# Side-chain swaps in a minibinder against a halobacterial PemK/MazF-like toxin

Target sequence: MTRGQLPNRIRRGDVVWVEDPFGFDASDGTDDPDDHPYVIISTDAHPFHGTEYLAMLITTTERDEAIGVQDTDWEYGSLSKPSYISPWTVVTVKDSALFGYQGQLEPIVVDTAVEQLPPYVGL

Starting binder, 67 residues: HMTEAEKRARTKELNGIAFNKQMEVSRNEAYLDALPASEGRERARTRRAIAGLQGEMAAIKRQIRAL

Modelled complex:
Amino acid sequence: MTRGQLPNRIRRGDVVWVEDPFGFDASDGTDDPDDHPYVIISTDAHPFHGTEYLAMLITTTERDEAIGVQDTDWEYGSLSKPSYISPWTVVTVKDSALFGYQGQLEPIVVDTAVEQLPPYVGL
Amino acid sequence: HMTEAEKRARTKELNGIAFNKQMEVSRNEAYLDALPASEGRERARTRRAIAGLQGEMAAIKRQIRAL
């Protein structure tokens, strides 16, 4: 994996591509989770920031519950297809599993997505 | 004035330019992190380069918001 495609420091709002955390990626012949980008939602308050991050899945599937990403929602960068943040799909990603970088979303878009999560977990 | 489609295309273009500047920022940050504390002049020069790039990105963001 080349780190040259990634920023030196991973920050909240970064949109990244992630390898299967079990080391079990496209070898099973599917296009599935390894083909989706993720938006980093955690900050340096995370106890393992720099090594681990919390992230939400981004897909091309439009759903009423998902947060659509507009071109003006980027601090910089883009995705080539219409994209939607799935706030119900939260994962821990390892820094060592990151392999692609698309840019960074504006804080307000990330806030909107994260604000949907508390009801999903009973708050 | 521009159509909505033209605004979207210009926004993507400007975001691409800003992305390239952010990658320059990231490379400078890595260089700065590797410089010894004794290299005060080179560290200061590198910080100024980062600030300049960030200023250019802020200007791009203002252009986007003005569309």

The target is a PemK-like, MazF-like toxin of a type II toxin-antitoxin system from Halobacteria, or possibly one domain of it. All structures and binding changes described here come from a computer model's assessment of predicted interfaces, and none has been measured.

The site is made largely of loops. Its middle holds target Tyr76 and Gly77 beside a strand carrying Tyr101, Gln102 and Gly103. Acidic Asp71 and Glu106 lie toward one end, and the N-terminal stretch with Pro7, Asn8, Arg9 and Arg11 toward the other.

The binder lays its first helix across this surface. Its Thr11 and Lys12 meet target Asp71, its Phe19 covers the middle, and its Glu29 and Asp33 face the target arginines. From the second helix, Met57 touches target Tyr76 and Lys61 pairs with target Glu106. Each mutant is built on, and compared with, the best design so far, called the current lead.

## Gln22Phe

Predicted binding is improved by Gln22Phe. The binder's glutamine, on the first helix, rests against target Tyr76 alone, whereas phenylalanine also reaches target Pro7 and Tyr101. Proline and tyrosine rings are good partners for a flat, nonpolar side chain, so the gain probably comes from covering more of them. This mutant becomes the current lead.

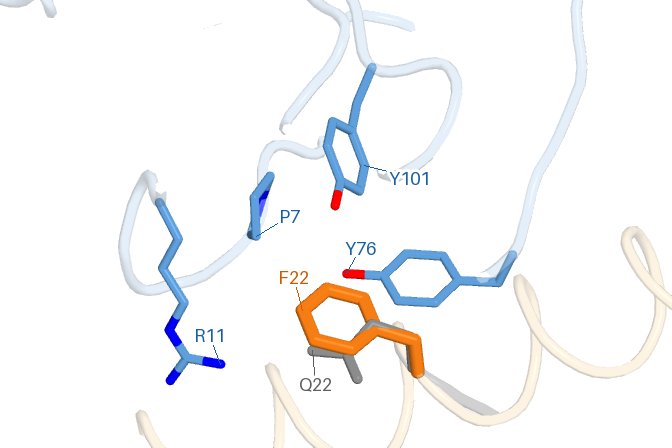
Gln22Phe beside target Pro7, Arg11, Tyr76 and Tyr101, with the old side chain in gray, the new one in orange and target residues in blue. In every panel, a dashed line is a polar contact in that particular model; only those that persist from model to model count as bonds in the text.

## Lys12Trp, Phe22Ile and Met23Leu

The mutant combining Lys12Trp, Phe22Ile and Met23Leu ranks far worse. In the current lead, binder Lys12 forms a salt bridge with target Asp71 and a hydrogen bond to the backbone of target Leu79, while binder Phe22 and Met23 both lean on target Tyr101. The swaps remove a charge, a ring and a flexible chain at once. The model cannot place this binder reliably, so no swap can be singled out, and all are dropped.

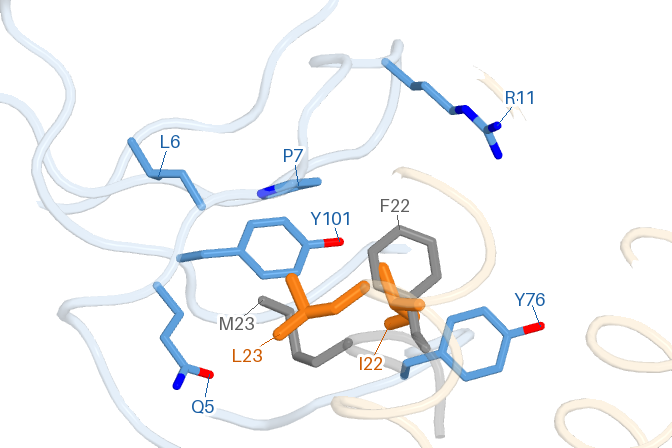
Phe22Ile and Met23Leu near target Gln5, Leu6, Pro7, Arg11, Tyr76 and Tyr101.

## Ala18Asp, Phe22Met and Arg65Phe

Together, Ala18Asp, Phe22Met and Arg65Phe are predicted to destabilize the complex severely. Binder Ala18 sits against target Tyr76, close to acidic Glu75, which may be an awkward place for aspartate. Methionine lacks the ring of Phe22, and phenylalanine cannot reproduce the salt bridge from Arg65, on the binder's second helix, to target Glu106. Any of these could matter, but no dependable binding arrangement emerges to tell them apart. The current lead stays.

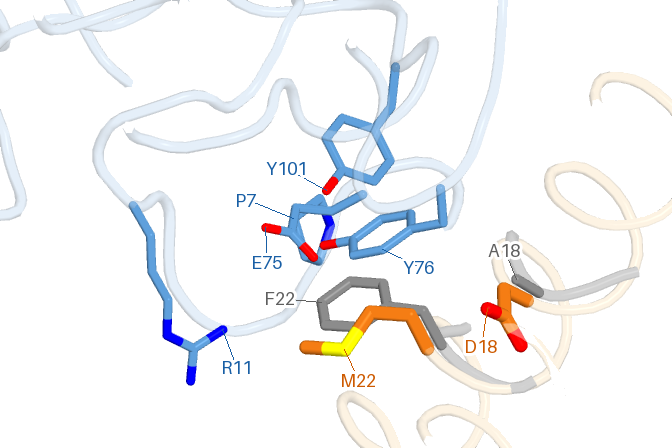
Phe22Met and Ala18Asp near target Pro7, Arg11, Glu75, Tyr76 and Tyr101.

## Arg8Gln, Lys12Arg and Ala18Ser

With Arg8Gln, Lys12Arg and Ala18Ser, all on the first helix, the binder ranks better. Its position 8 only grazes target Asp71 before and after. Arg12 keeps the lysine's salt bridge to Asp71 and its hydrogen bond to the target Leu79 backbone. Ser18 brushes target Glu75 and Tyr76, where alanine had a firmer contact with Tyr76.

Arginine's broad charged group suits a carboxylate, but the contacts do not explain the gain, and it belongs to the set as a whole. All three swaps are carried into the new current lead.

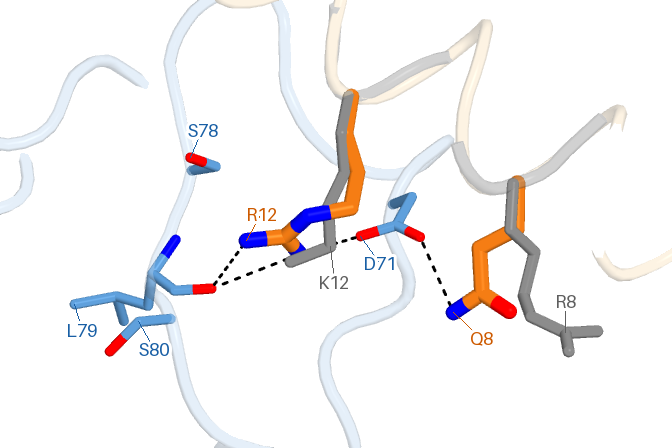
Lys12Arg and Arg8Gln near target Asp71, Ser78, Leu79 and Ser80.

## Gln8Gly, Phe22Trp and Arg27Glu

Predicted binding is sharply reduced by the combination of Gln8Gly, Phe22Trp and Arg27Glu. Binder Trp22 touches target Arg11, Tyr76 and Tyr101 and gains a hydrogen bond to Tyr76, but loses the phenylalanine's contact with Pro7. Farther away, binder Arg12 loses its hydrogen bond to target Leu79.

Binder position 8 remains marginal, and position 27 has no lasting target contact in either form. The larger ring may shift the binder, or glycine may loosen the helix; the cause is not isolated. The swaps are discarded, and they show that a new hydrogen bond need not mean a better interface.

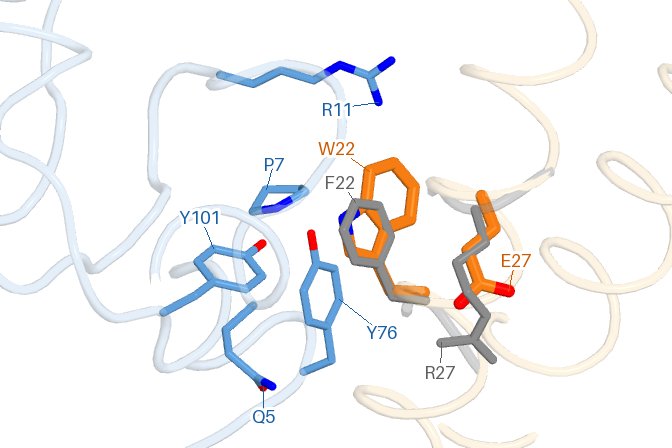
Phe22Trp and Arg27Glu with target Gln5, Pro7, Arg11, Tyr76 and Tyr101.

## Ile64Val

Ile64Val leaves predicted binding essentially unchanged. This residue on the binder's second helix only skims target Thr72, as either isoleucine or valine. Trimming a carbon from so peripheral a side chain appears to cost little, and the current lead keeps Ile64.

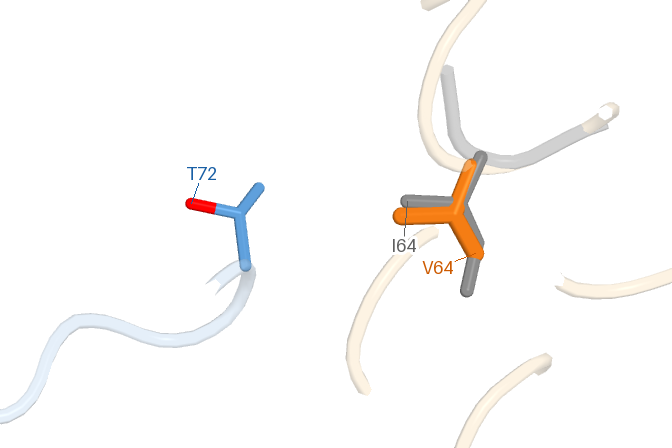
Ile64Val beside target Thr72.

## Thr11Ile

The Thr11Ile mutant ranks about level with the current lead. Binder Thr11 lies against target Asp71 and Thr72, and isoleucine retains only the Asp71 contact. Both side chains branch at the beta carbon, and the threonine hydroxyl makes no hydrogen bond to the target, which may be why it can be replaced. Thr11 is retained.

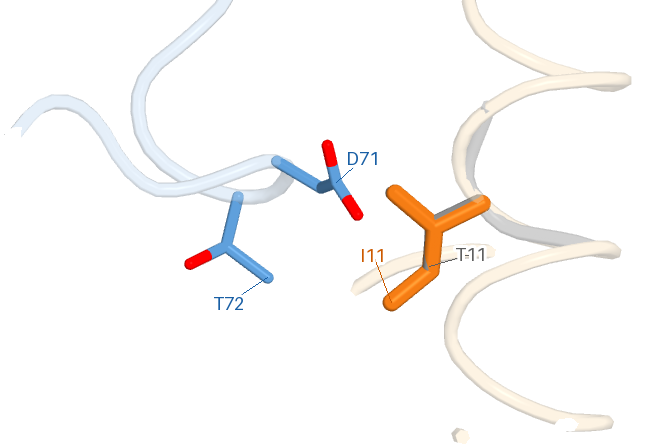
Thr11Ile beside target Asp71 and Thr72.

## Glu29Asp

Glu29Asp is predicted to boost binding. Binder Glu29, late in the first helix, forms salt bridges with target Arg9 and Arg11. Aspartate keeps the Arg9 bridge, gives up Arg11 and adds a hydrogen bond to target Asn8. Nearby, binder Ser26 loses its contact with target Pro7.

The shorter side chain plausibly holds its charge in a better position for Asn8 and Arg9, with less flexibility to surrender on binding. Geometry seems to count for more here than the number of salt bridges. This mutant is now the current lead.

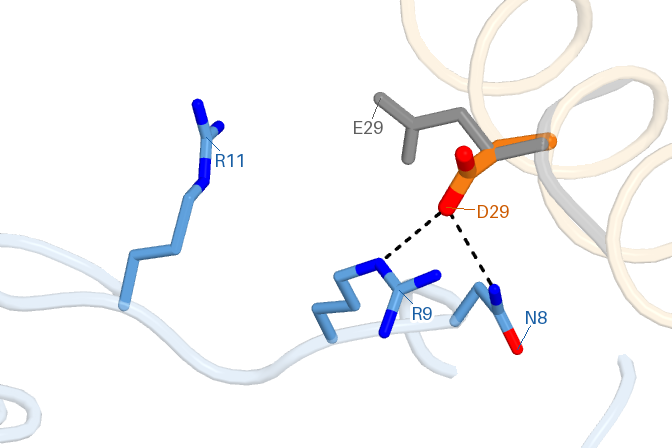
Glu29Asp with target Asn8, Arg9 and Arg11.

## Gln8Arg

Gln8Arg, which restores the starting residue, makes no appreciable difference to predicted binding. Either side chain on the binder makes only glancing contact with target Asp71, although binder Lys61 now nestles against target Glu106. This suggests that the earlier gain from three swaps owed more to Lys12Arg, Ala18Ser or both. The current lead keeps Gln8.

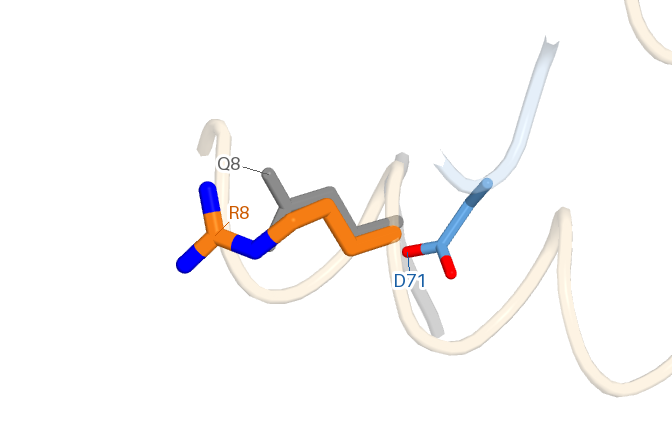
Gln8Arg beside target Asp71.

## Met23Glu

A steep fall in predicted binding follows Met23Glu. Binder Met23 fits against target Gln5 and Tyr101, while glutamate merely brushes Gly4 and Gln5. Binder Phe19 gains a contact with target Gly4, but other binder residues suffer: Asn15 loses its contact with target Tyr76, Ser26 its hydrogen bond to the target Asn8 backbone, and Ala30 its contact with Asn8.

A carboxylate is probably a poor substitute for a nonpolar chain against Tyr101, and the disturbance appears to spread along the helix. Met23 stays.

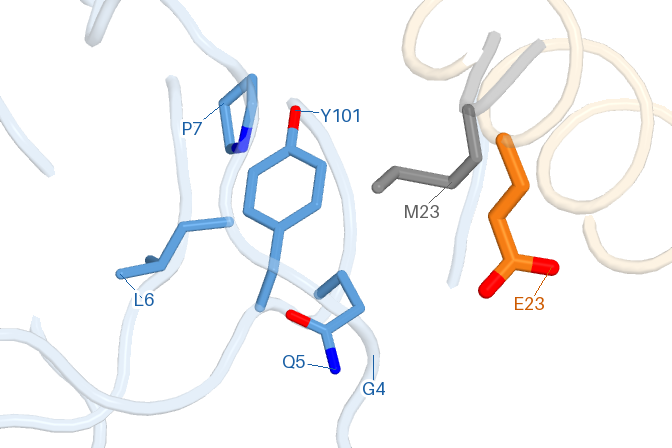
Met23Glu near target Gly4, Gln5, Leu6, Pro7 and Tyr101.

## Phe22Glu

Phe22Glu ranks far below the current lead. By this stage the binder's ring lies among target Pro7, Arg11, Tyr76 and Tyr101. Glutamate could in principle pair with Arg11, but the model finds no trustworthy placement for the mutant. Losing the ring and putting a charge against largely nonpolar surfaces are both likely costs, and the swap is not kept.

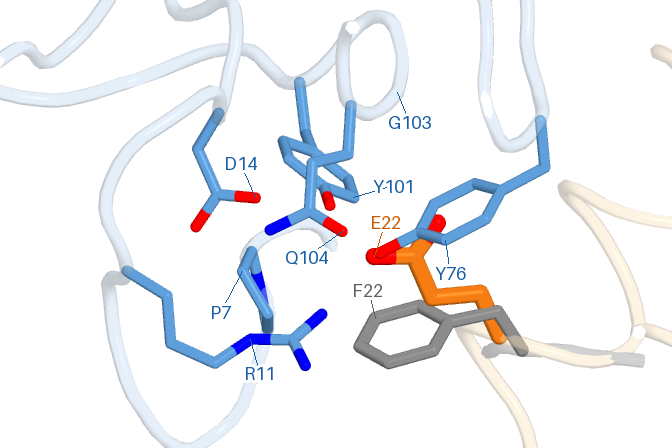
Phe22Glu, with the mutant laid onto the earlier design's pose, among target Pro7, Arg11, Asp14, Tyr76, Tyr101, Gly103 and Gln104.

## Phe22Leu

Phe22Leu is predicted to diminish binding greatly. Leucine preserves the nonpolar character of this binder position, yet how the mutant sits on the target becomes uncertain. Because the swap is made alone, it shows that hydrophobicity is not sufficient in this design. The reach and flat face of phenylalanine probably let it span target Pro7 and the tyrosines, so Phe22 remains.

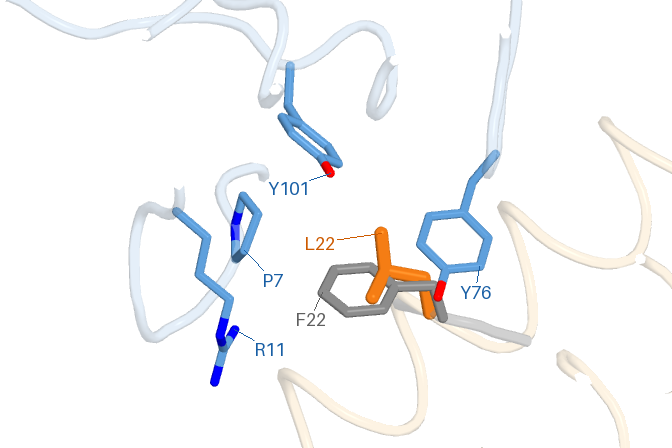
Phe22Leu among target Pro7, Arg11, Tyr76 and Tyr101.

## Met23Trp

Predicted binding is reduced with Met23Trp. The binder's tryptophan keeps methionine's contacts with target Gln5 and Tyr101 and adds Leu6 and Pro7. However, binder Asn15 no longer rests against target Tyr76 and Gly77, and binder Ser26 loses its hydrogen bond to the target Asn8 backbone. The bulky ring may make room for itself by nudging the helix away from its other partners. The swap is set aside.

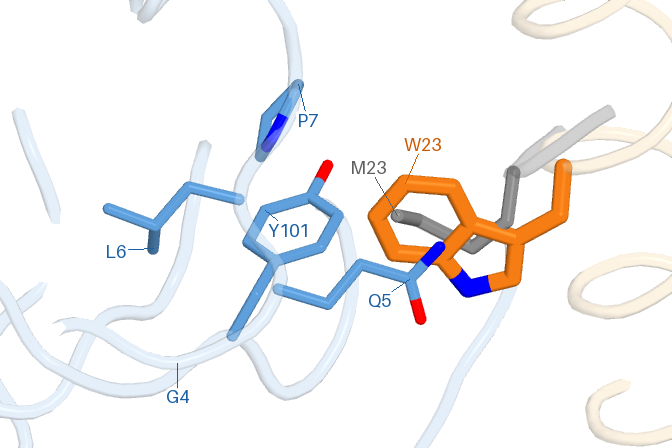
Met23Trp near target Gly4, Gln5, Leu6, Pro7 and Tyr101.

## Asn15Lys

Asn15Lys is predicted to destabilize the complex badly. Binder Asn15 lies against target Tyr76 and Gly77, hydrogen-bonds to the backbone of target Asp71, and makes a main-chain hydrogen bond with Gly77. With lysine, the model cannot settle on a reliable complex. Although there are acidic target residues nearby, a long charged chain probably cannot fit where the compact amide meets the backbone. The current lead keeps Asn15.

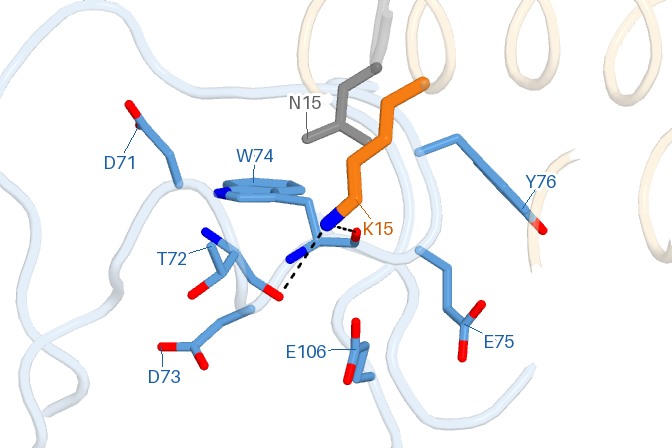
Asn15Lys with target Asp71, Thr72, Asp73, Trp74, Glu75, Tyr76 and Glu106.

## Asp29Ser

The Asp29Ser mutant ranks worse. Binder Ser29 only grazes target Asn8, giving up aspartate's hydrogen bond to it and the salt bridge to target Arg9. Binder Asp33 also loses its hydrogen bond to Asn8, and the return of binder Ser26's contact with target Pro7 does not compensate. Taken with Glu29Asp, this suggests that a short side chain helps here when it also carries a negative charge. Asp29 is retained.

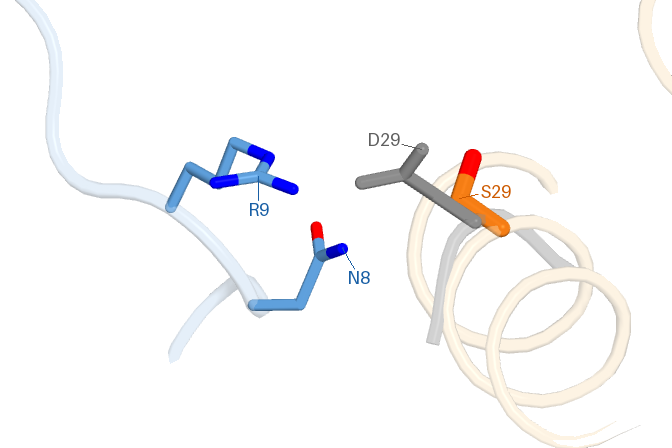
Asp29Ser beside target Asn8 and Arg9.

## Met23Asn

Met23Asn brings a large reduction in predicted binding. The binder's methionine reaches target Gln5 and Tyr101, whereas the asparagine mutant cannot be positioned with any confidence. Asparagine is uncharged, so charge is unlikely to be the only difficulty at this position. Along with the glutamate and tryptophan results, this points to a need for a slender, flexible, nonpolar chain. Met23 stays.

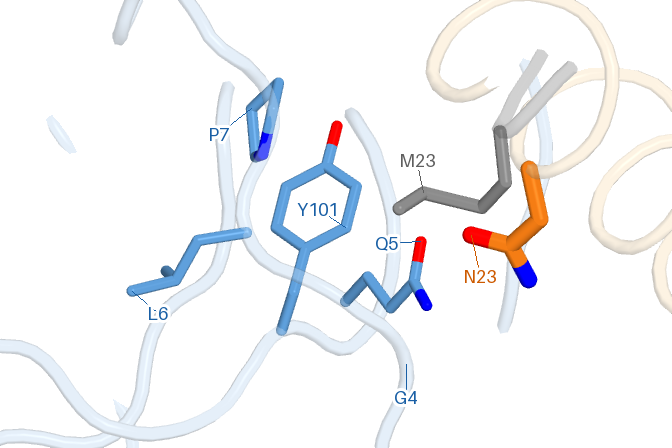
Met23Asn near target Gly4, Gln5, Leu6, Pro7 and Tyr101.

## The final design

The best design overall is the lead established by Glu29Asp. It carries Arg8Gln, Lys12Arg, Ala18Ser, Gln22Phe and Glu29Asp, ranks far better than the starting binder, and has a confidently predicted interface.

Final binder: HMTEAEKQARTRELNGISFNKFMEVSRNDAYLDALPASEGRERARTRRAIAGLQGEMAAIKRQIRAL

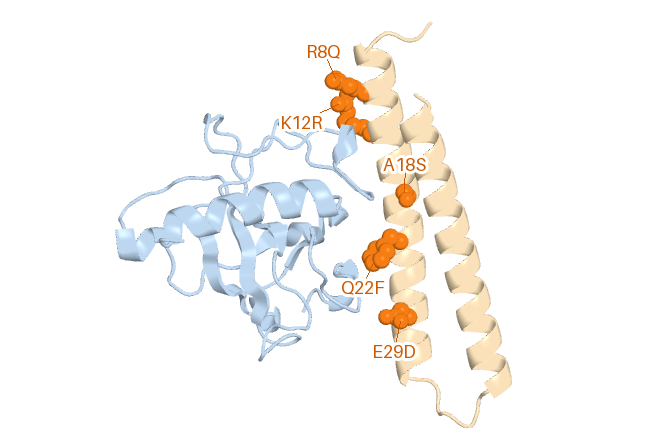
The whole final complex, with the target in pale blue, the binder in pale orange and the side chains that differ from the start as orange spheres.

## What this target wants from a binder

The predictions favor a helix with a closely fitted nonpolar middle and complementary charges at either end. In the middle, binder position 22 does best as phenylalanine, spanning target Pro7, Arg11, Tyr76 and Tyr101, and position 23 as methionine against target Gln5 and Tyr101. Binder Phe19, Met57 and Lys61 also contact the target, but are never swapped, so their preferences are untested.

Toward target Asp71, the predictions favor compact Asn15 for backbone hydrogen bonding and, less certainly, a positive residue at binder position 12, where arginine arrives together with Ser18. Toward target Asn8 and Arg9, they favor short, acidic Asp29, with Asp33 alongside. Binder positions 8, 11 and 64 tolerate the single swaps tried.

The choices to avoid, according to the predictions, are leucine or glutamate at binder position 22, polar or bulky residues at 23, lysine at 15 and loss of the negative charge at 29. Extra local contacts are not favored when they come at the expense of the fit along the rest of the helix.